# Interface edits in a nanobody designed against a Fis family transcriptional regulator

The target is a Fis family transcriptional regulator from Psychromonas, or possibly one domain of it: MRKNDKKLDNALRQTLTEVCEFALDHCEGYQWISHTVNYNNFPQSLRITCMFKDQQSADNEAQQGQLLQMIVNRLNSLSIQLKKPKQQICFESE

The starting nanobody, numbered sequentially rather than by an antibody scheme: DVQLQESGGGLVQAGGSLRLSCAASGSVSDFFRMGWWRQAPGKEREFVARIYSDGSTKLADSVKGRFTISIDSAENTLALQMNRLKPEDTAVYYCFAIDGQLYWGQGTQVTVSS

A model of the two together, with the target as the first chain:
Amino acid sequence: MRKNDKKLDNALRQTLTEVCEFALDHCEGYQWISHTVNYNNFPQSLRITCMFKDQQSADNEAQQGQLLQMIVNRLNSLSIQLKKPKQQICFESE
Amino acid sequence: DVQLQESGGGLVQAGGSLRLSCAASGSVSDFFRMGWWRQAPGKEREFVARIYSDGSTKLADSVKGRFTISIDSAENTLALQMNRLKPEDTAVYYCFAIDGQLYWGQGTQVTVSS
């Protein structure tokens, strides 16, 4: 991993850690978050999955949009602008 | 992939103590956050304690003064020392760790009898 990719990766992980804490405190049914990324195709390759206990909890959060907006805002503060955030940030159930 | 495994749960009388441990397959120093949540039957999960990478901690008001969270770097474990246990502390205790991703343990039962 290149030095610039390593710095970006650390900032992304730190930002998503804060998102995890928010979701634990404010999002009913939230279970966990994960992501995949390829820095040779960034930020288009970034996929973020927010996992919920059941489909109703996932749908409620997707409808409210608070977690989606928080993630988008946090990424923007890192100069990471997703072109298709609703396709790159997924709300799923176990 | 990170795996977390809790241990140290069990049955204890009110006023007693337990020490929970959480073993991690990765280095505990690599996480931005580690900590504990608990869930009693039929209730929503409740935050218990977390420790930050700089060593600072946060505890829920309901456990302040009774519980202590710490990392044992030599054993590569997260610990929760629980003193002066009350029946309302009865729950499954879950270890968590966060490094951009959230990992959960499978939980350990703590039962406090009156």

All structures and outcomes described here come from computational prediction, and none is an experimental measurement.

## Tyr52→Leu

Binder Tyr52, in CDR2, only grazes target Glu21. Its replacement by leucine is predicted to be strongly unfavorable for binding. The mutant cannot be placed confidently on the target, and the marginal original contact does not explain so large a loss. The starting sequence remains the working design.

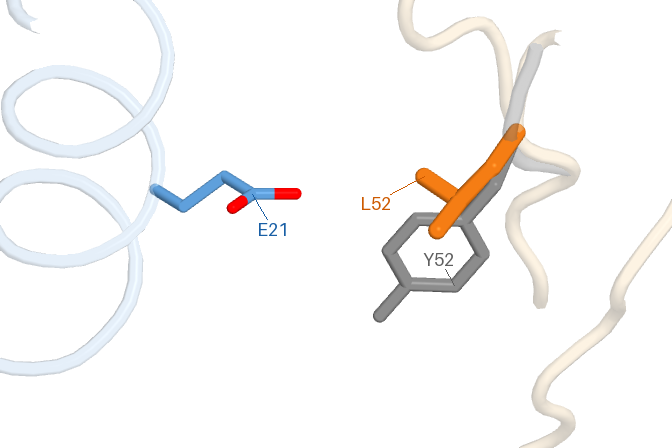
Tyr52→Leu overlaid on the working design's pose beside target Glu21, with the old side chain gray, the new one orange and the target blue. Here and below, any dashes link polar atoms that lie close in one sampled model; the text follows the consensus of the predictions, so the two can differ.

## Phe32→Ser and Ile98→Ala

Binder Phe32, in CDR1, rests against Arg13, Gln14 and Thr17 of a target helix, while Ile98, in CDR3, meets target Thr17 and Cys20. When modelled in the working design, these edits seem highly unfavorable to binding. No reliable complex emerges. Both edits remove nonpolar bulk and may leave the helix poorly covered, although their effects cannot be separated.

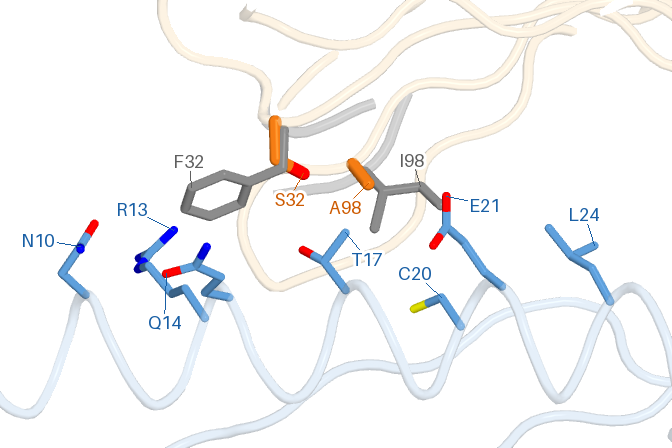
Phe32→Ser and Ile98→Ala overlaid on the working design's pose, with target Arg13, Gln14, Thr17 and Cys20.

## Arg33→Gly and Asp99→Trp

Binder Arg33, in CDR1, contacts target Thr17 and forms a salt bridge with Glu21; Asp99, in CDR3, brushes target Arg13 and Thr17. Predicted binding deteriorates sharply after these edits. The binding geometry becomes uncertain. Loss of the charge pair, the bulk of the indole ring, or both could be responsible.

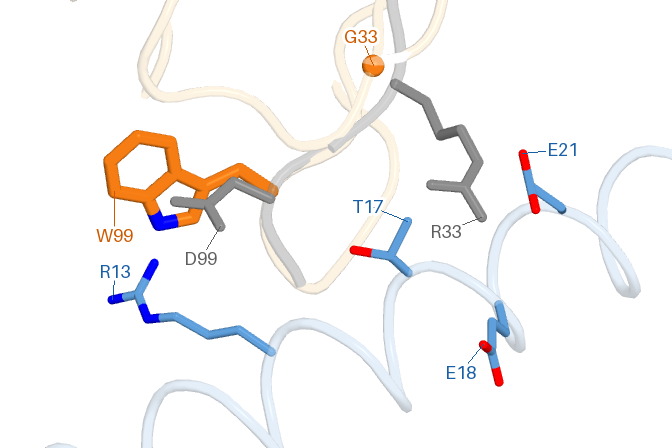
Arg33→Gly and Asp99→Trp superimposed on the working design's pose, near target Arg13, Thr17, Glu18 and Glu21.

## Asp99→Tyr and Gly100→Gln

In CDR3, Asp99 makes little target contact, but the Gly100 backbone hydrogen-bonds to target Thr17 and to the backbone of target Arg13. In short, the prediction for this pair is much worse. The mutant has no well-defined placement. Two larger side chains may hinder the loop's close approach to the helix.

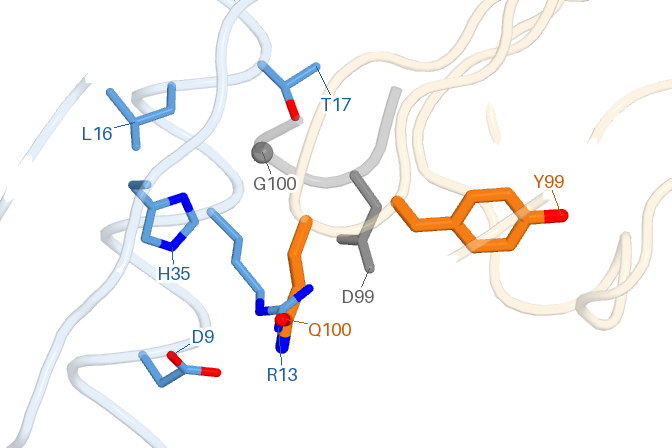
Asp99→Tyr and Gly100→Gln overlaid on the working design's pose, with target Arg13, Leu16, Thr17 and His35.

## Phe32→Thr and Tyr52→Phe

Binder Phe32 covers target Arg13, Gln14 and Thr17, and binder Tyr52 just reaches target Glu21. With these edits, computed binding comes out far weaker than for the working design. New contacts cannot be assigned reliably. Threonine probably covers less of the helix than a phenyl ring, but removal of the Tyr52 hydroxyl may also contribute.

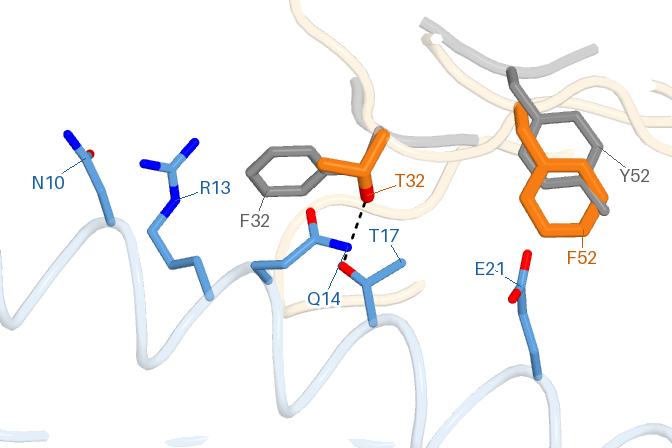
Phe32→Thr and Tyr52→Phe with target Arg13, Gln14, Thr17 and Glu21.

## Asp99→Ser

This edit removes the negative charge of binder Asp99, which lightly touches target Arg13 and Thr17. It is predicted to be very unfavorable for binding. Ser99 gains a hydrogen bond to target Arg13, so the contacts do not account for the result. Aspartate might help shape CDR3 or attract the arginine at a distance.

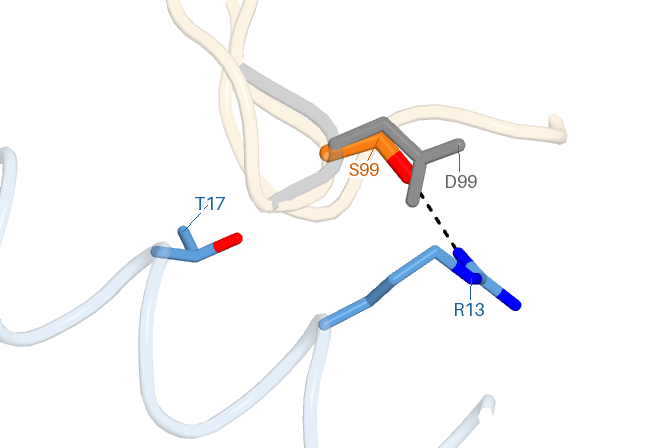
Asp99→Ser beside target Arg13 and Thr17.

## Gly100→His

Binder Gly100 engages target Arg13 and Thr17 through its backbone. Histidine, when modelled at this position, seems severely unfavorable to binding. No dependable bound arrangement is found. Glycine takes up little room and permits backbone angles that other residues disfavor, and either property may be needed here.

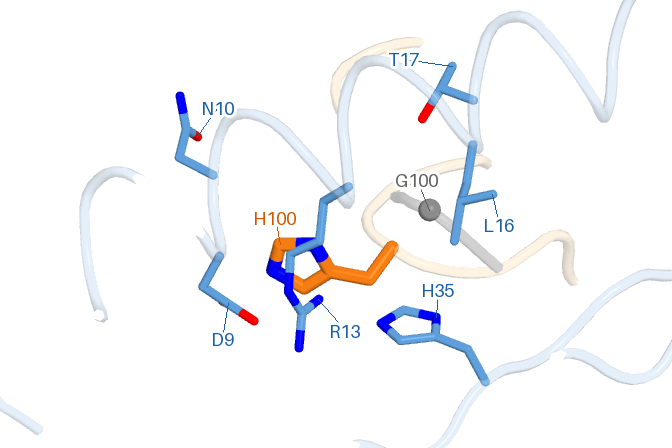
Gly100→His superimposed on the working design's pose, among target Arg13, Leu16, Thr17 and His35.

## Ile98→Val and Leu102→Arg

Binder Ile98 lies against target Thr17 and Cys20. Leu102, also in CDR3, sits among target Leu24, Tyr30 and Trp32 and shares a backbone hydrogen bond with target Ile33. Modelled binding deteriorates greatly after the two edits. The complex is left unresolved. A charge in this hydrophobic patch is likely to be costly, and the shorter valine may also loosen the packing.

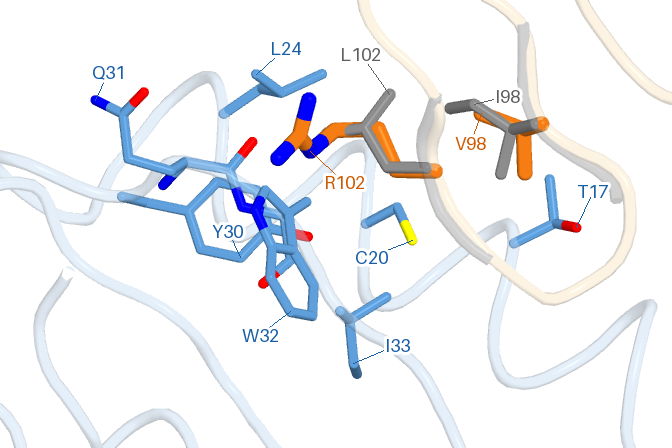
Ile98→Val and Leu102→Arg overlaid on the working design's pose, with target Thr17, Cys20, Leu24, Tyr30 and Trp32.

## Phe32→Trp and Ile98→Asn

Binder Phe32 and Ile98 both touch target Thr17, the former also reaching Arg13 and Gln14 and the latter Cys20. Put briefly, the predicted outcome is far worse. The mutant's position on the target is uncertain. Tryptophan may be too large for its site, while asparagine puts a polar amide in place of a hydrocarbon contact.

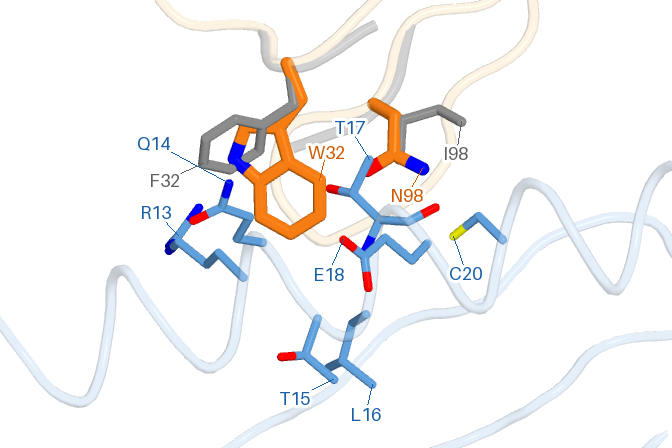
Phe32→Trp and Ile98→Asn superimposed on the working design's pose, along target Arg13, Gln14, Thr17 and Cys20.

## Gly100→Thr and Gln101→Gly

In CDR3, Gly100 hydrogen-bonds to target Arg13 and Thr17, and Gln101 leans on Ser34 in a target strand. The paired edit is computed to be strongly unfavorable for binding. No trustworthy interface results. A branched side chain at 100 could distort the loop, and glycine at 101 leaves no side chain to meet the strand.

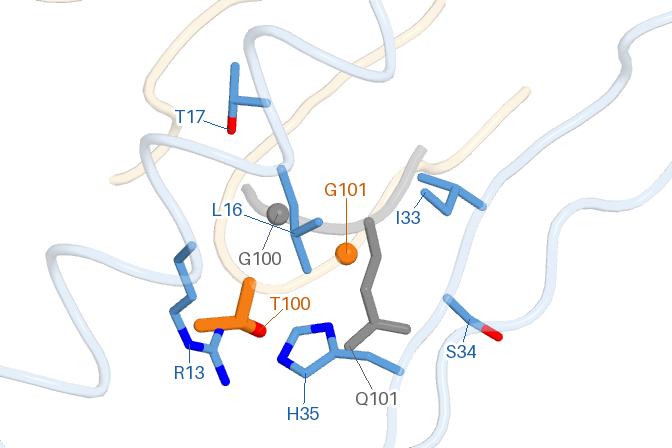
Gly100→Thr and Gln101→Gly overlaid on the working design's pose, with target Arg13, Thr17, Ser34 and His35.

## Ile98→His and Gln101→His

Binder Ile98 contacts the target helix at Thr17 and Cys20, and binder Gln101 contacts the target strand at Ser34. In the prediction, placing both histidines in the working design seems highly unfavorable to binding. Their contacts remain undetermined. A flat, polar imidazole may substitute poorly for isoleucine, but this mutant isolates neither edit.

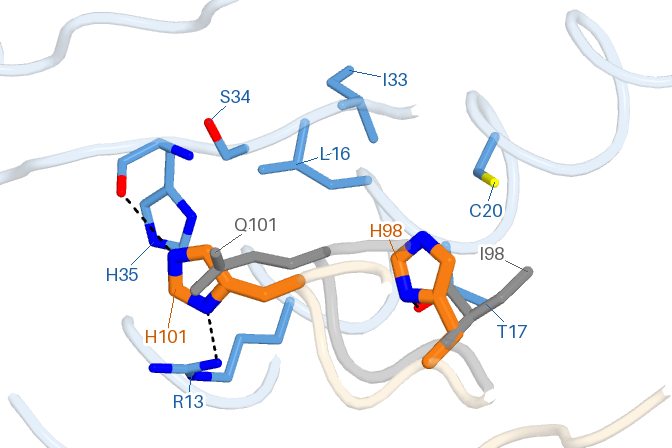
Ile98→His and Gln101→His with target Thr17, Cys20, Ser34 and His35.

## Leu102→Val

Binder Leu102 touches target Leu24, Tyr30 and Trp32 and pairs with the backbone of target Ile33. Predicted binding deteriorates steeply with valine in its place. Val102 keeps both aromatic contacts but loses Leu24 and the backbone hydrogen bond, while binder Gln101 gains contact with target Ile33. Hydrophobicity alone appears insufficient: leucine's extra reach probably lets it span the patch while its backbone stays paired.

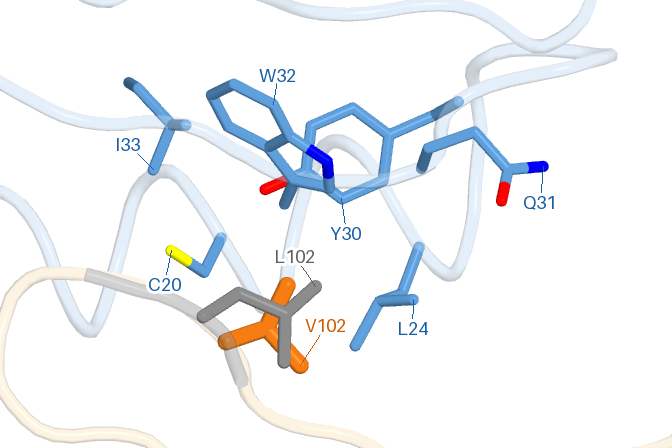
Leu102→Val among target Leu24, Tyr30, Trp32 and Ile33.

## Arg33→Lys and Leu102→Phe

Binder Arg33 touches target Thr17 and pairs with Glu21, while binder Leu102 occupies the target's Leu24, Tyr30 and Trp32 patch. With these edits, modelled binding comes out much weaker than for the working design. No clear binding mode is obtained. Charge and hydrophobic character are preserved, which suggests that shape matters at one or both positions.

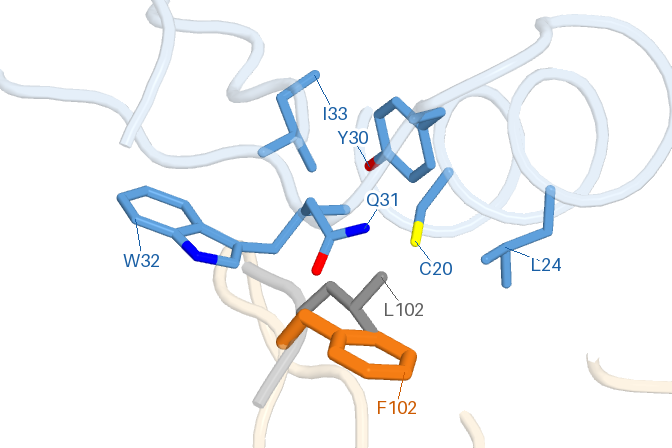
The Leu102→Phe edit with target Leu24, Tyr30, Trp32 and Ile33.

## Arg50→Lys and Tyr52→Asp

In CDR2, Arg50 lies against target Glu21 and forms a salt bridge with it, while Tyr52 only skims the same residue. In a word, the prediction is better, and both edits enter the working design.

Lys50 retains the contact and salt bridge with target Glu21, and Asp52 has no persistent target partner. Elsewhere, binder Arg33 gains a salt bridge with target Glu18, and binder Gly100 loses its backbone hydrogen bond with target Arg13. The edits may let the binder's basic side chains align more favorably with the acidic face of the helix, but neither can be credited alone.

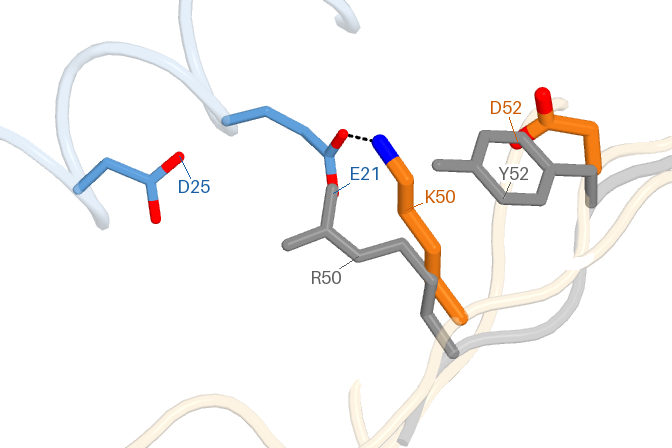
Arg50→Lys and Tyr52→Asp beside target Glu21 and Asp25.

## Gln101→Arg

Binder Gln101 rests on target Ser34. With arginine here, predicted binding comes out stronger than for the working design, and the edit is carried forward alongside Lys50 and Asp52.

Arg101 keeps the Ser34 contact, extends onto target His35 and hydrogen-bonds to that residue's backbone. The benefit probably reflects arginine's length and its capacity to donate hydrogen bonds farther along the strand, since it forms no salt bridge with the target in the model.

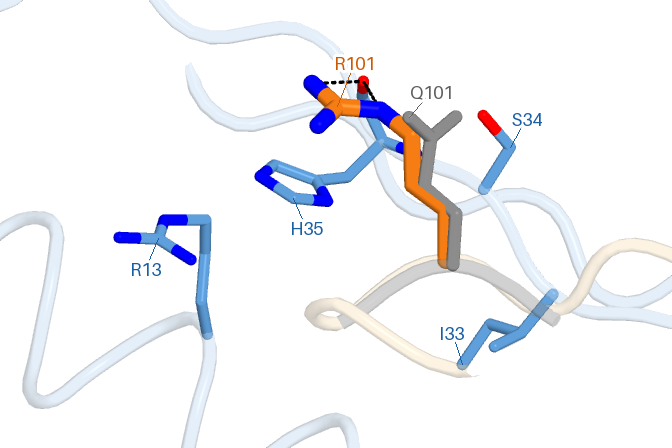
Gln101→Arg with target Arg13, Ile33, Ser34 and His35.

## Ile98→Met

Binder Ile98 sits against target Thr17 and Cys20. The edit to methionine is predicted to be highly unfavorable for binding. Met98 touches the same residues, so a change of partners does not explain the loss. The branched, less flexible isoleucine may fit more snugly or hold CDR3 in shape more effectively.

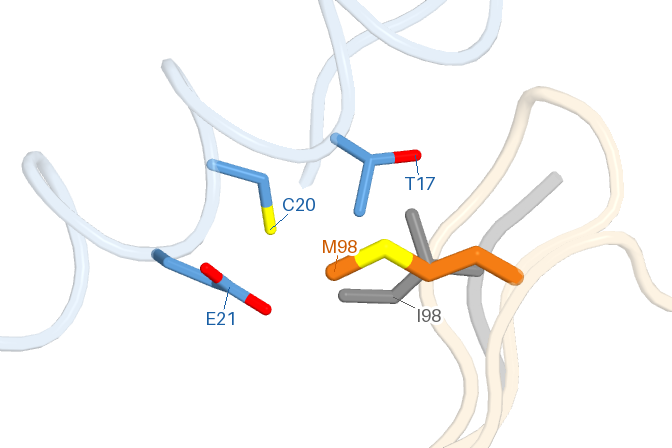
Ile98→Met beside target Thr17, Cys20 and Glu21.

## Asp99→Gln

In the current working design, the backbone of Asp99 hydrogen-bonds to target Arg13. Glutamine, when modelled here, seems very unfavorable to binding. The mutant cannot be positioned with confidence. Glutamine could in principle make the same backbone bond, so this result, like that for serine, suggests a role for the aspartate side chain itself.

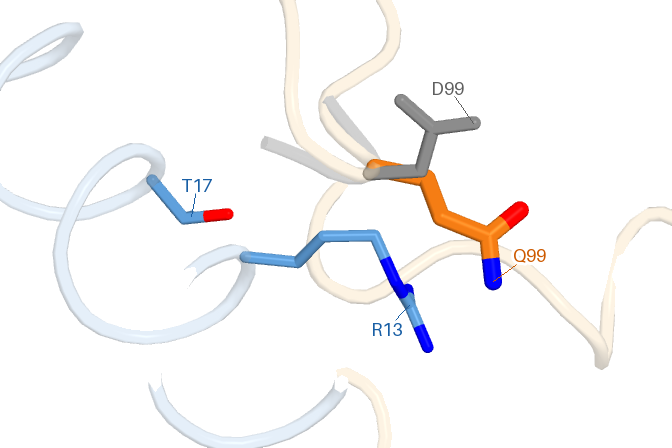
Asp99→Gln overlaid on the working design's pose, near target Arg13 and Thr17.

## Gly100→Thr

Binder Gly100 still makes a hydrogen bond from its backbone to target Thr17, and threonine is now introduced without a second edit. Computed binding deteriorates drastically. No convincing complex is obtained. As with histidine, the likely difficulty is that the loop has neither the room nor the backbone geometry for a side chain here.

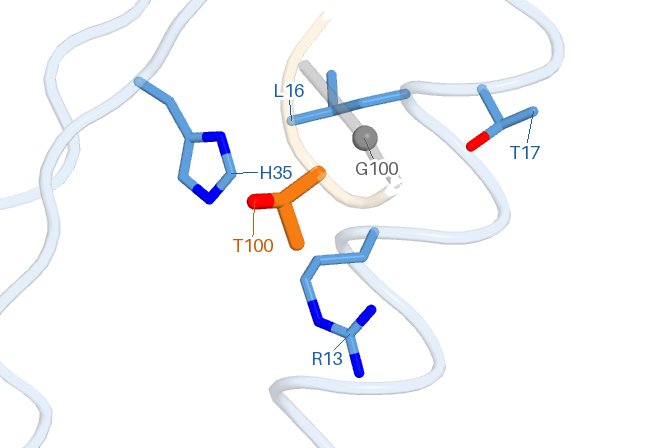
Gly100→Thr superimposed on the working design's pose, with target Arg13, Leu16, Thr17 and His35.

## Phe32→Tyr

This edit adds a hydroxyl to binder Phe32, whose ring lies across target Arg13, Gln14 and Thr17. In sum, the predicted result is much worse. The bound geometry is too uncertain to show why. The hydroxyl may crowd the helix or become buried without a hydrogen-bonding partner.

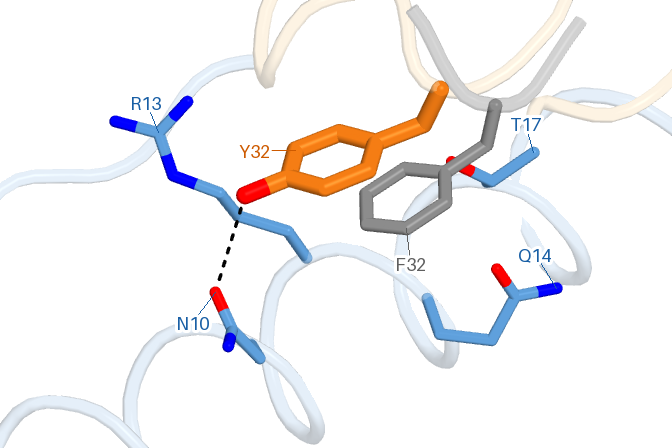
Phe32→Tyr with target Asn10, Arg13, Gln14 and Thr17.

## The design with Arg50→Lys, Tyr52→Asp and Gln101→Arg

The best design overall carries these three edits. Its interface is modelled with confidence, and it is predicted to bind far better than the starting nanobody.

Final sequence: DVQLQESGGGLVQAGGSLRLSCAASGSVSDFFRMGWWRQAPGKEREFVAKIDSDGSTKLADSVKGRFTISIDSAENTLALQMNRLKPEDTAVYYCFAIDGRLYWGQGTQVTVSS

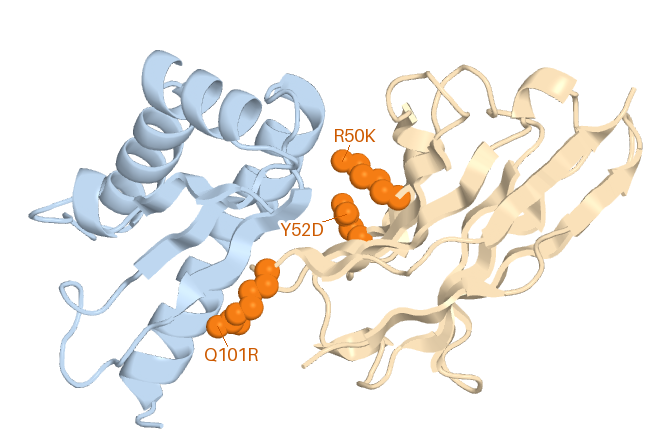
The whole final complex, with the target pale blue, the binder pale orange and the side chains from Arg50→Lys, Tyr52→Asp and Gln101→Arg as orange spheres.

## What the predictions favor against this target

Along the target helix from Arg13 to Cys20, the predictions favor closely fitted nonpolar side chains: phenylalanine at binder position 32 and isoleucine at 98. Beside them, Asp99 and Gly100 supply backbone hydrogen bonds to target Arg13 and Thr17, respectively. The acidic part of the helix is matched by positive charge, with binder Arg33 bridging to target Glu18 and Glu21 and binder Lys50 to Glu21. Lys50 is supported only in combination with Asp52.

On the strand side, the predictions favor leucine at binder position 102, spanning target Leu24, Tyr30 and Trp32, and a long hydrogen-bond donor, arginine, at 101 to reach target His35. The framework also contributes, although its residues are untested: binder Trp37 and Trp104 contact target Leu24, and binder Arg45 and Trp104 hydrogen-bond to the target backbone at Tyr30 and Gln31, respectively. Binder Glu44 remains near target Glu28, a possible source of repulsion.

The predictions argue against adding a side chain at binder position 100, replacing Asp99 or introducing Tyr52→Leu on its own. They also disfavor apparently conservative changes at the nonpolar contacts. Phe32→Tyr, Ile98→Met and Leu102→Val each cause a large loss in predicted binding, which suggests that this surface calls for a specific side-chain shape as well as suitable chemistry.